The binder covered a surface of small ribosomal subunit protein bS18, from an unclassified Streptomyces, formed by the end of a helix, the loop following it and a loop from earlier in the chain. Nothing was measured at the bench; all structures and outcomes were computed predictions.

Target sequence: MARRHDPHKAVKARPNPLDAAGITYIDYKNTDLLRKFISDRGKIRSRRVTRVSAQQQRRLSRAIKNARAMALLPYRSK

Starting antibody Fv: VH: EVQLVESGGGLVQPGGSLRLSCAASGFTISDNFIHWVRQSPGKGLEWVARIFLSIRLIRYADSVKGRFTISADTSKNTAYLQMNSLRAEDTAIYYCSRATIVDDQLERYWGQGTLVTVSS VL: DIQMTQSPILLSASVGDRVTITCRASQDISEGLAWYQQRTNGSPRLLIYSVSTLFSGVPSRFSGSRSGTDFTLTISSLQPEDEADYYCQQSDSTLLTFGAGTKVEIK

Structure prediction before any mutation:
């Protein structure tokens, strides 16, 4: 049975996805993880979208750069 | 000191097989990319294959798929390139090369190369 | 496949000259471009990766730049030890394609 969506109901806050997954070390070799933080056009997603801490965002950006330098990730997503 | 020493090159007839070795020292090969890159007068530098053992990543150039196999033996800290169904165009100096990240910087090191000649 | 077109094939210059080598990618490779040096009888040596990041131990006279799909290696003041072959390499695809090379000679 379909339920009507109440547009005024509070939207549930999304948790920090790295904390929720228990990830404490952001490894450049874990490209499956890193791809979740890269847009369809290959840009690193902003913190507004990623909902990670500022420190985590810096580590993600660094890991993505490292993965690209190693040719583990493309610079452009296709 | 980081070193890579290639060996196993030589003269082989077309259709033959050869196994190249890349003996590594000063680092553990499991947490590094090991690449094979070849160089010939007609084609210059050409990437052949790469292995990153700890993440189980292996890739080949289209020109060698199905004929070459890259592997590594961690107990000997050595990477290998098994080359089957060799052709004249496989004649080249074969280099192995190490790539990794240390302190957010790319590290890239090359061996001296080993010559493979495929000729009747 | 991504084709990398290098020019010139041969460049002759004097010590102290500013030298420029170009490499054009057949498609957008973003910042996935590296430069290598190979001296006579030597192995390739990484100079620059990610367009403009200088590899450790490489002299600061080497620099790299990008304009769209055109990439440039510059040697600001050519030294005798810079006589070598120079190669670009794309790293945006799994094929890791090299350019054909540029020979730099000291006249």
């Amino acid at each position: 049975m379909a339920r009507r969506h109440d547009p005024h109901k509070a939207v549930k806050a999304r948790p920090n996805p790295l904390d929720a997954a228990g990830i404490t070390y952001i490894d450049y070799k874990n490209t499956d993880l890193l791809r979740k933080f890269i847009s369809d056009r290959g840009k690193i997603r902003s913190r507004r979208v990623t909902r990670v801490s500022a420190q985590q965002q810096r580590r993600l950006s660094r890991a993505i750069k490292n993965a690209r330098a190693m040719a583990l990730l493309p610079y452009r997503s296709k | 000191e980081v070193q890579l020493v290639e060996s196993g090159g030589g003269l082989v007839q077309p259709g033959g097989s050869l196994r190249l070795s890349c003996a590594a020292s000063g680092f553990t090969i499991s947490d590094n990319f090991i690449h094979w890159v070849r160089q010939s007068p007609g084609k210059g530098l050409e990437w052949v294959a790469r292995i990153f053992l700890s993440i189980r990543l292996i890739r080949y150039a289209d020109s060698v798929k199905g004929r070459f196999t890259i592997s590594a033996d961690t107990s000997k800290n050595t990477a290998y390139l098994q080359m089957n169904s060799l052709r004249a165009e496989d004649t080249a100096i074969y280099y192995c090369s190490r790539a990794t990240i240390v302190d957010d910087q790319l590290e890239r090191y090359w061996g001296q190369g080993t010559l493979v000649t495929v000729s009747s | 496949d991504i084709q990398m077109t290098q020019s010139p094939i041969l460049l002759s210059a004097s010590v102290g000259d500013r030298v420029t080598i170009t490499c054009r990618a057949s498609q957008d490779i973003s910042e996935g471009l590296a430069w290598y040096q190979q001296r006579t009888n030597g192995s390739p040596r990484l100079l620059i990766y990610s367009v403009s990041t200088l590899f450790s131990g490489v002299p600061s006279r080497f620099s790299g730049s990008r304009s769209g799909t055109d990439f440039t290696l510059t040697i600001s003041s050519l030294q005798p030890e810079d006589e070598a072959d120079y190669y670009c390499q794309q790293s945006d695809s799994t094929l890791l394609t090299f350019g054909a090379g540029t020979k730099v000679e000291i006249k």

Numbering is sequential along each chain and follows no antibody scheme. Binder residues are marked VH or VL, and unmarked residues belong to the target. At the start, VH side chains gathered around Met70 and Lys29, while VL lay against Ala69, Tyr75 and Arg76. Each mutant was made from and compared with the parent, the best design up to that point.

The first mutant combined VH D31S, F52N and T100Q with VL T94A. VH Phe52 had rested on Lys29 and Met70, VH Asp31 had grazed Lys29, VH Thr100 had grazed Tyr28 and Met70, and VL Thr94 had no steady contact. In predicted binding, the mutant was essentially unchanged, and the parent was kept. VH Asn52 barely reached Lys29, but VH Gln100 hydrogen-bonded to Tyr28 and VH Phe33 gained packing, so gains may have offset losses.

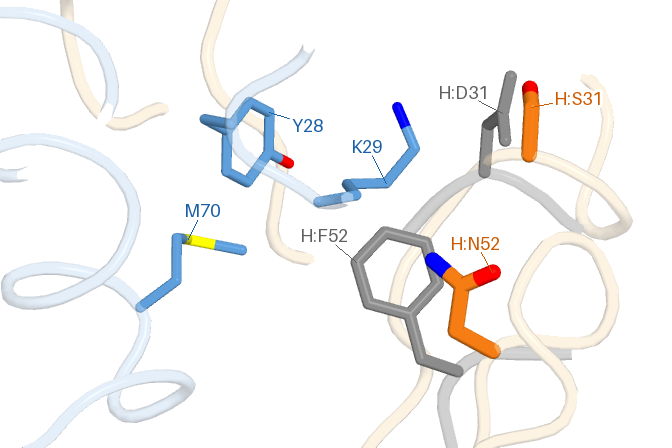
VH F52N and D31S near Tyr28, Lys29 and Met70, with old side chains gray, new ones orange and target residues blue. Dashes in these pictures mark polar contacts in a single prediction; the text counts only contacts that most of the models share.

VH S54E and VL S30G replaced serines that had, respectively, brushed Lys29 and packed against Tyr75. The prediction was better binding, and this mutant became the parent. VH Glu54 packed against Lys29, while VL Gly30 only skimmed Tyr75 and Arg76. A longer, acidic side chain plausibly suited the lysine, and glycine may have given the target loop room, although neither swap was tested alone.

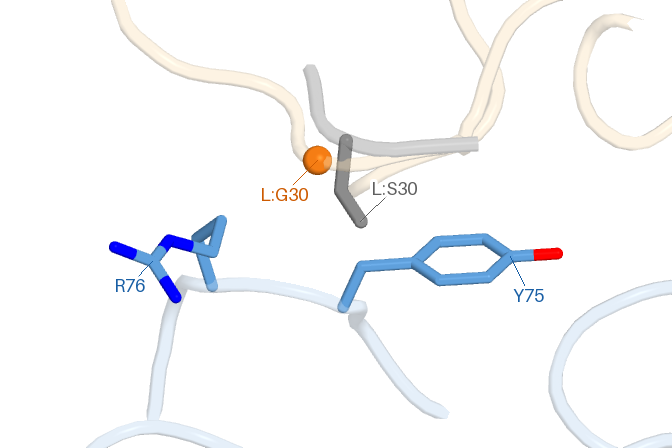
VL S30G beside Tyr75 and Arg76.

The next mutant carried VH L57Y, A99Q, D103N and R108E. VH Leu57 had lightly touched Leu72 and VH Ala99 had sat against Met70; the other two had no steady contact. The mutant was predicted to associate more readily than the parent, and all four swaps were carried forward. VH Tyr57 packed against Leu72, VH Gln99 stayed on Met70, and VH Arg50 added a hydrogen bond to the Met70 backbone and packing against Ala71. Fuller coverage here may have outweighed the lost salt bridge between VH Asp104 and Arg62.

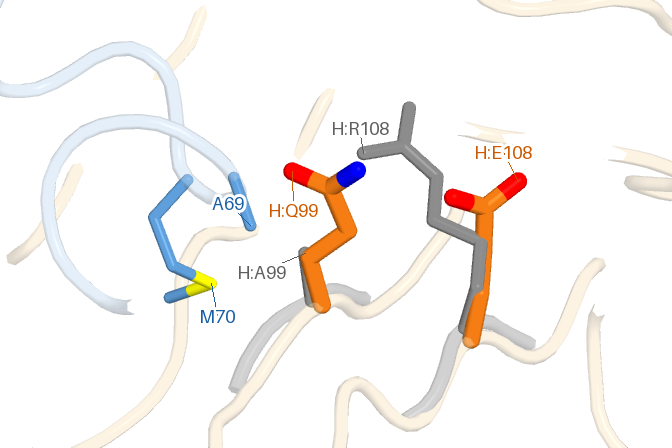
VH A99Q and R108E, shown with Ala69 and Met70.

VH Y57M was combined with VL G30M, Y49R and S91D. The tyrosines had rested on Leu72 and Ala69, respectively, while VL Gly30 had grazed Tyr75 and VL Ser91 had grazed Arg68 and Ala71. The computed effect on binding was strongly unfavorable. VH Met57 and VL Arg49 kept the tyrosines' partners, and VL Met30 settled on Tyr75 and Arg76, but VL Asp92 lost hold of Pro74 and Arg76. Crowding of that loop, or the new charge of VL Asp91 near Ala69 and Ala71, may have contributed.

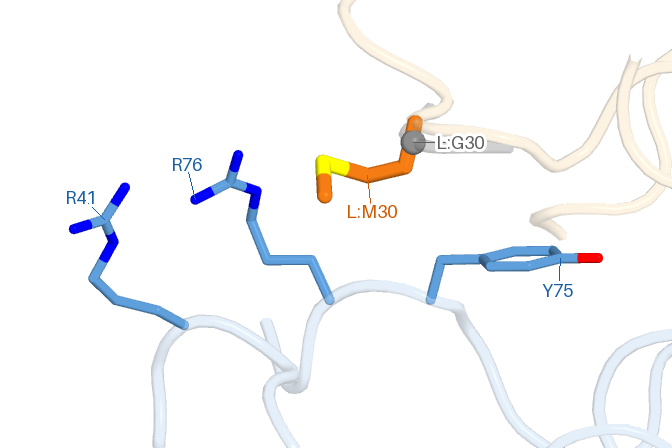
VL G30M with Arg41, Tyr75 and Arg76.

Another mutant joined VH E54Y and D104Y to VL Y49I and S91E. VH Glu54 had contacted Lys29, VH Asp104 had engaged Arg62 and Asn66, and the VL pair had lain by Arg68, Ala69 and Ala71. The swaps pushed predicted binding downward. VH Tyr104 reached Tyr25, Ile26 and Arg59, and VL Glu91 hydrogen-bonded to Tyr75, but VL Ile49 left Ala69 and VH Arg50 lost its bonds to the Met70 and Ala71 backbone. The new contacts apparently could not make up for disturbing the center.

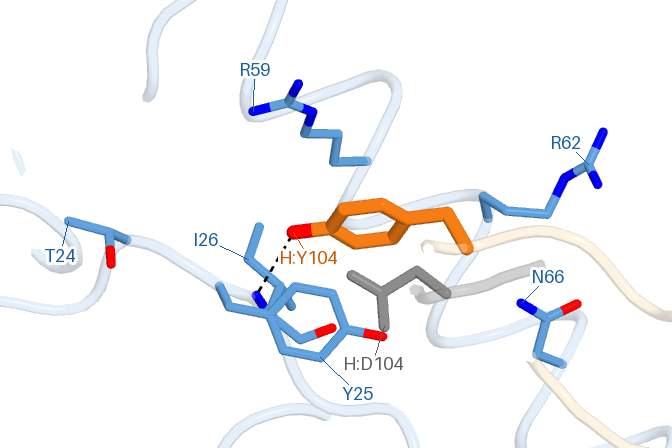
VH D104Y with Tyr25, Ile26, Arg59, Arg62 and Asn66, the parent overlaid on the new pose.

VH I34M, F52N and E54S were tested with VL D92Y. VH Ile34 had no steady contact, VH Phe52 and Glu54 had packed against Lys29, and VL Asp92 had lain along Pro74 to Arg76, bonding to the backbone of Tyr75 and Arg76. Modelled binding was severely impaired. VL Tyr92 kept only packing against Tyr75, and VH Asn52 and Ser54 scarcely reached Lys29. Loosening both target loops at once was a likely cause.

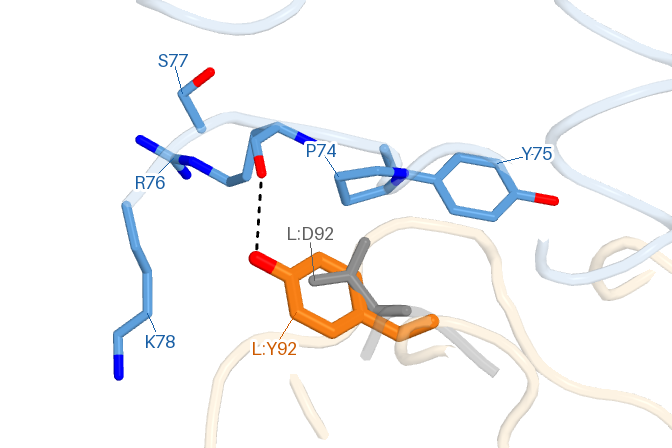
VL D92Y beside the target segment from Pro74 to Lys78.

VH L106I and VL T94S altered a leucine lying against Met70 and a threonine without steady contact. The prediction was little or no change in binding, so the parent stayed. VH Ile106 shifted to Ala69 and VH Asp104 regained its salt bridge with Arg62, while VL Tyr49 left Ala69 and VL Ser50 lost its hydrogen bond to Tyr75. These exchanges seemed to balance.

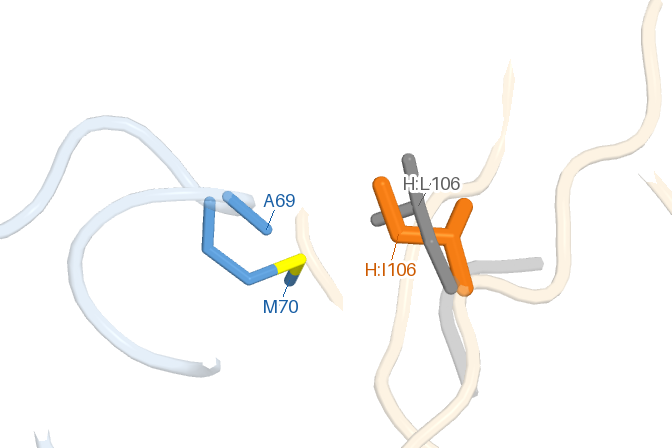
VH L106I beside Ala69 and Met70.

VL E31F and D92S replaced a glutamate resting on Tyr75 and the aspartate that held Pro74 to Arg76. This mutant was expected to associate less readily than the parent. VL Phe31 packed against Tyr75, and both new residues bonded to it through their own backbones, but VL Ser92 did not engage Pro74 or Arg76. The narrower hold on the loop may explain the decline.

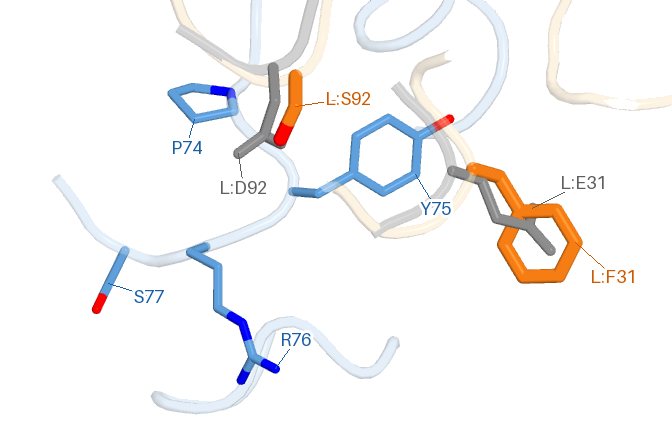
VL D92S and E31F with Pro74, Tyr75, Arg76 and Ser77.

VH I34M, Y57L, Q99A and T100Q came next. Among the old residues, VH Tyr57 had covered Leu72 and VH Gln99 had covered Met70, with little or no contact from the others. The effect on binding was computed to be unfavorable. VH Gln100 again hydrogen-bonded to Tyr28, but VH Leu57 and Ala99 only grazed their partners, and VL Asp92 lost Arg76. This suggested that the larger side chain mattered at VH position 57, 99 or both.

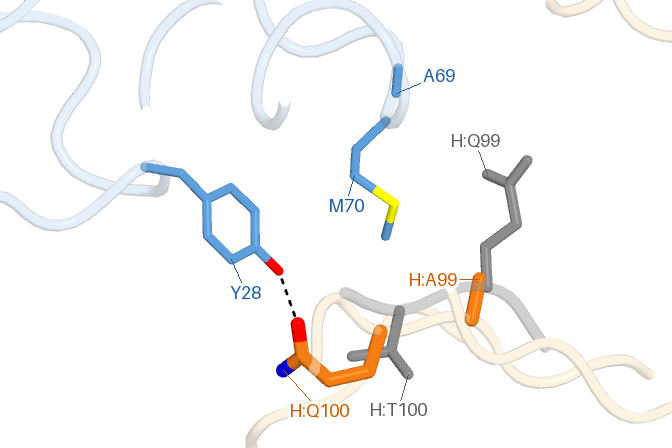
VH T100Q and Q99A with Tyr28, Ala69 and Met70.

VH F33L and L106F were combined with VL E31N and G32A. VH Phe33 had spanned Met70 and Leu72, VH Leu106 had met Met70, and both VL residues had touched Tyr75, the glycine faintly. Together the swaps lowered predicted binding. VH Phe106 and VL Ala32 added packing, but VH Leu33 missed Leu72, VH Arg50 lost part of its hold on Met70 and Ala71, and VL Ser50 lost its bond to Tyr75. A poorer fit around Met70 was a possible cause.

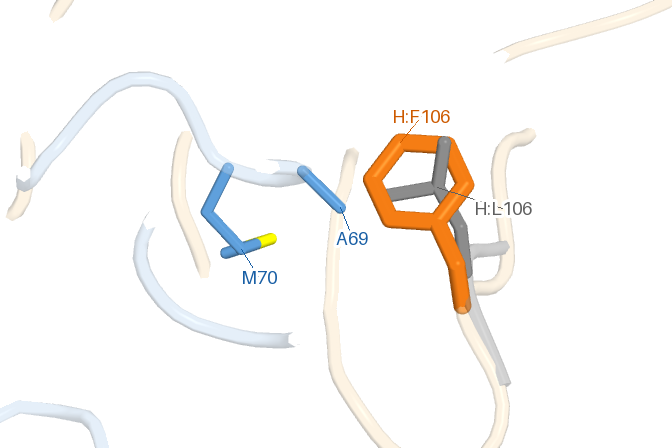
VH L106F beside Ala69 and Met70.

VL Y49I and D92V changed the framework tyrosine on Ala69 and the aspartate bonded to the Tyr75 and Arg76 backbone. In the model, binding was greatly impaired. VL Ile49 made no steady contact, and VL Val92 lay against Pro74 and Tyr75 without hydrogen bonds. A valine side chain cannot accept such bonds, which probably mattered, though the missing tyrosine could share the blame.

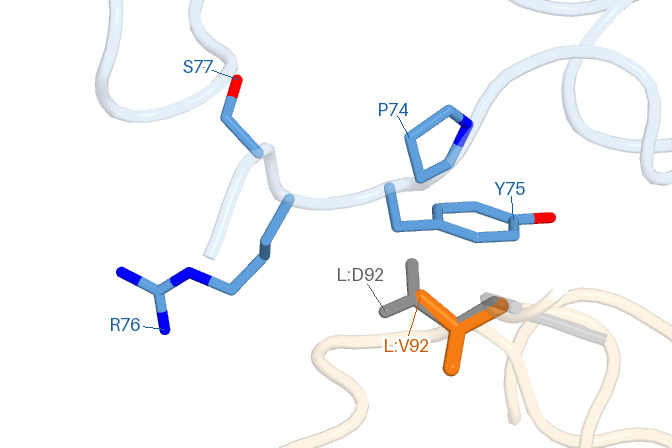
VL D92V with Pro74, Tyr75, Arg76 and Ser77.

VH F33Y and R50G were paired with VL E31N and D92N. The old VH residues had held Met70 to Leu72, and the old VL residues Pro74 to Arg76. The prediction was much worse binding. The Fv adopted a different pose, with VH Tyr33 on Ala21, VL Asn92 on Tyr25, and no steady contact from the other two. Removing the arginine's backbone bonds may have helped unseat it.

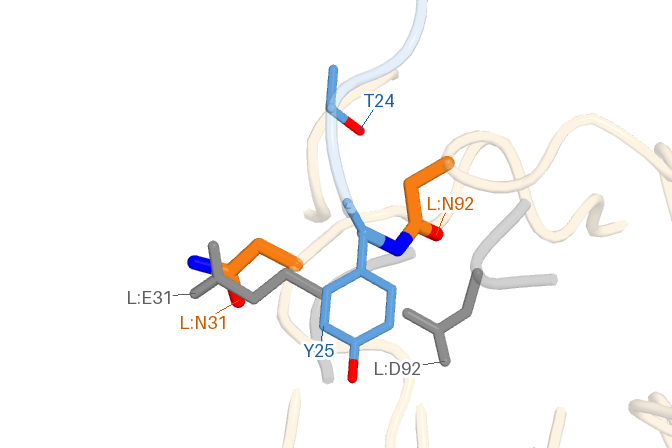
VL D92N and E31N with Thr24 and Tyr25, the parent overlaid on the new pose.

VL S91P and S93Q replaced serines that had brushed Ala71 and, for the former, Arg68. The mutant was predicted to bind less readily than the parent. VL Gln93 bonded to the Leu72 backbone and packed against Leu72 and Leu73, but VL Asp92 lost Pro74 and Tyr75. Changing both its neighbors, one to a rigid proline, may have displaced the aspartate.

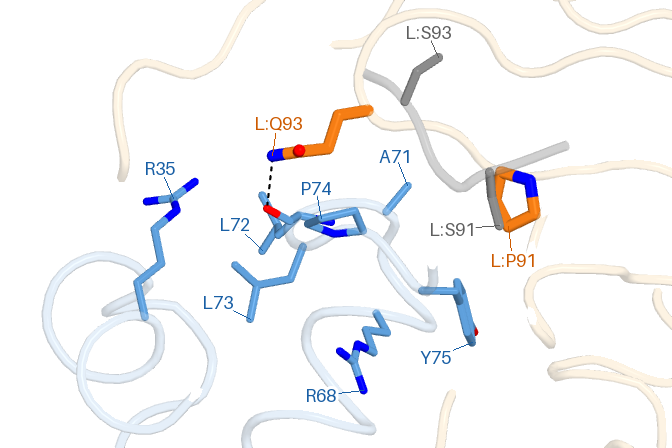
VL S93Q and S91P with Arg68 and the target segment from Ala71 to Tyr75.

VH F33L and L106R were tested with VL Y49N and S50R. Both VH residues had packed against Met70, the phenylalanine also against Leu72; VL Tyr49 had covered Ala69 and VL Ser50 had bonded to Tyr75. The modelled effect on binding was unfavorable. VH Arg106 bonded to the Ala69 backbone, but VH Leu33 again missed Leu72, and both new VL residues made only glancing contact. Reduced nonpolar packing plausibly outweighed the polar gains.

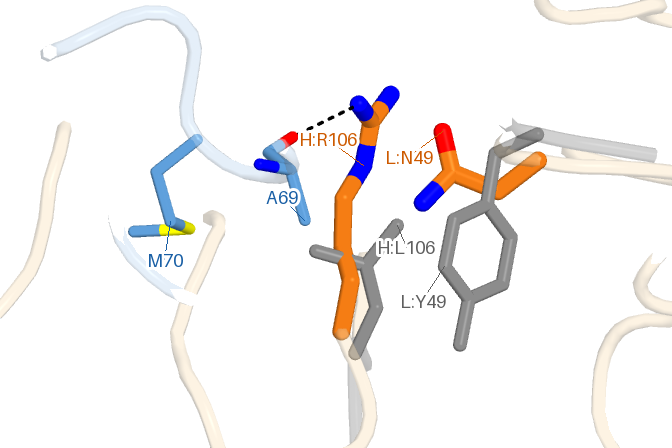
VH L106R and VL Y49N beside Ala69 and Met70.

VH R50V and VL S91D replaced the arginine bonded to the Met70 and Ala71 backbone and the serine grazing Arg68 and Ala71. The pair drove predicted binding sharply downward. No reliable pose emerged, so contacts could not explain the result, although earlier mutants that lacked this arginine or had an acid at VL position 91 had also fared poorly.

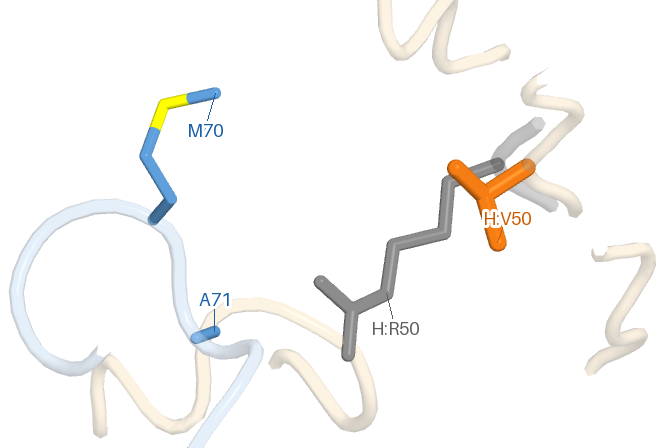
VH R50V with Met70 and Ala71, the mutant overlaid on the parent's pose.

VH T100S and VL G30K changed a threonine lightly touching Tyr28 and Met70 and a glycine lightly touching Tyr75. Predicted binding was impaired. VH Ser100 grazed only Met70, while VL Lys30 packed against Tyr75 and Arg76 and VL Asp92 lost Pro74. Like methionine before it, lysine may have crowded the loop, here also placing positive charge beside Arg76.

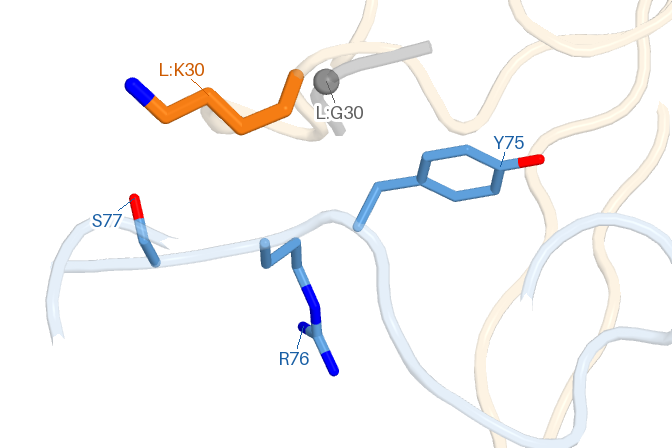
VL G30K with Tyr75, Arg76 and Ser77.

The best design overall was the third mutant, carrying VH S54E, L57Y, A99Q, D103N and R108E and VL S30G. It was predicted to bind better than the starting Fv, and its interface was modelled with confidence.

Final sequence: VH: EVQLVESGGGLVQPGGSLRLSCAASGFTISDNFIHWVRQSPGKGLEWVARIFLEIRYIRYADSVKGRFTISADTSKNTAYLQMNSLRAEDTAIYYCSRQTIVNDQLEEYWGQGTLVTVSS VL: DIQMTQSPILLSASVGDRVTITCRASQDIGEGLAWYQQRTNGSPRLLIYSVSTLFSGVPSRFSGSRSGTDFTLTISSLQPEDEADYYCQQSDSTLLTFGAGTKVEIK

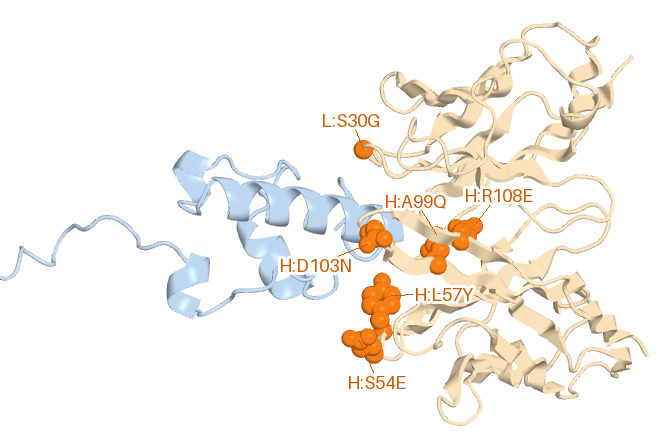
The whole final complex, with the target pale blue, the binder pale orange and side chains that differ from the start as orange spheres.

The predictions favored a binder that surrounded Met70 and Leu72 with substantial side chains and hydrogen-bonded to the nearby target backbone. Packing came from VH Phe33, Ile55, Tyr57, Gln99, Ile101 and Leu106, with isoleucine tolerated at the last, and from VL Tyr49 on Ala69. The backbone bonds called for arginine at VH position 50, facing Met70 and Ala71, and aspartate at VL position 92, facing Tyr75 and Arg76; every mutant that replaced either fared worse. At the edges, Lys29 was matched by acidic VH Asp31 and Glu54 and aromatic VH Phe52, and Tyr75 by VL Glu31 and Ser50, with glycine favored at VL position 30.

The predictions disfavored mutants with long side chains at VL position 30, acids or proline at VL position 91, or no aromatic ring at VH position 33 or VL position 49. Because swaps always came in groups, these preferences remained inferences. Added contacts did not improve predicted binding when the hold of VH Arg50 or VL Asp92 weakened in exchange.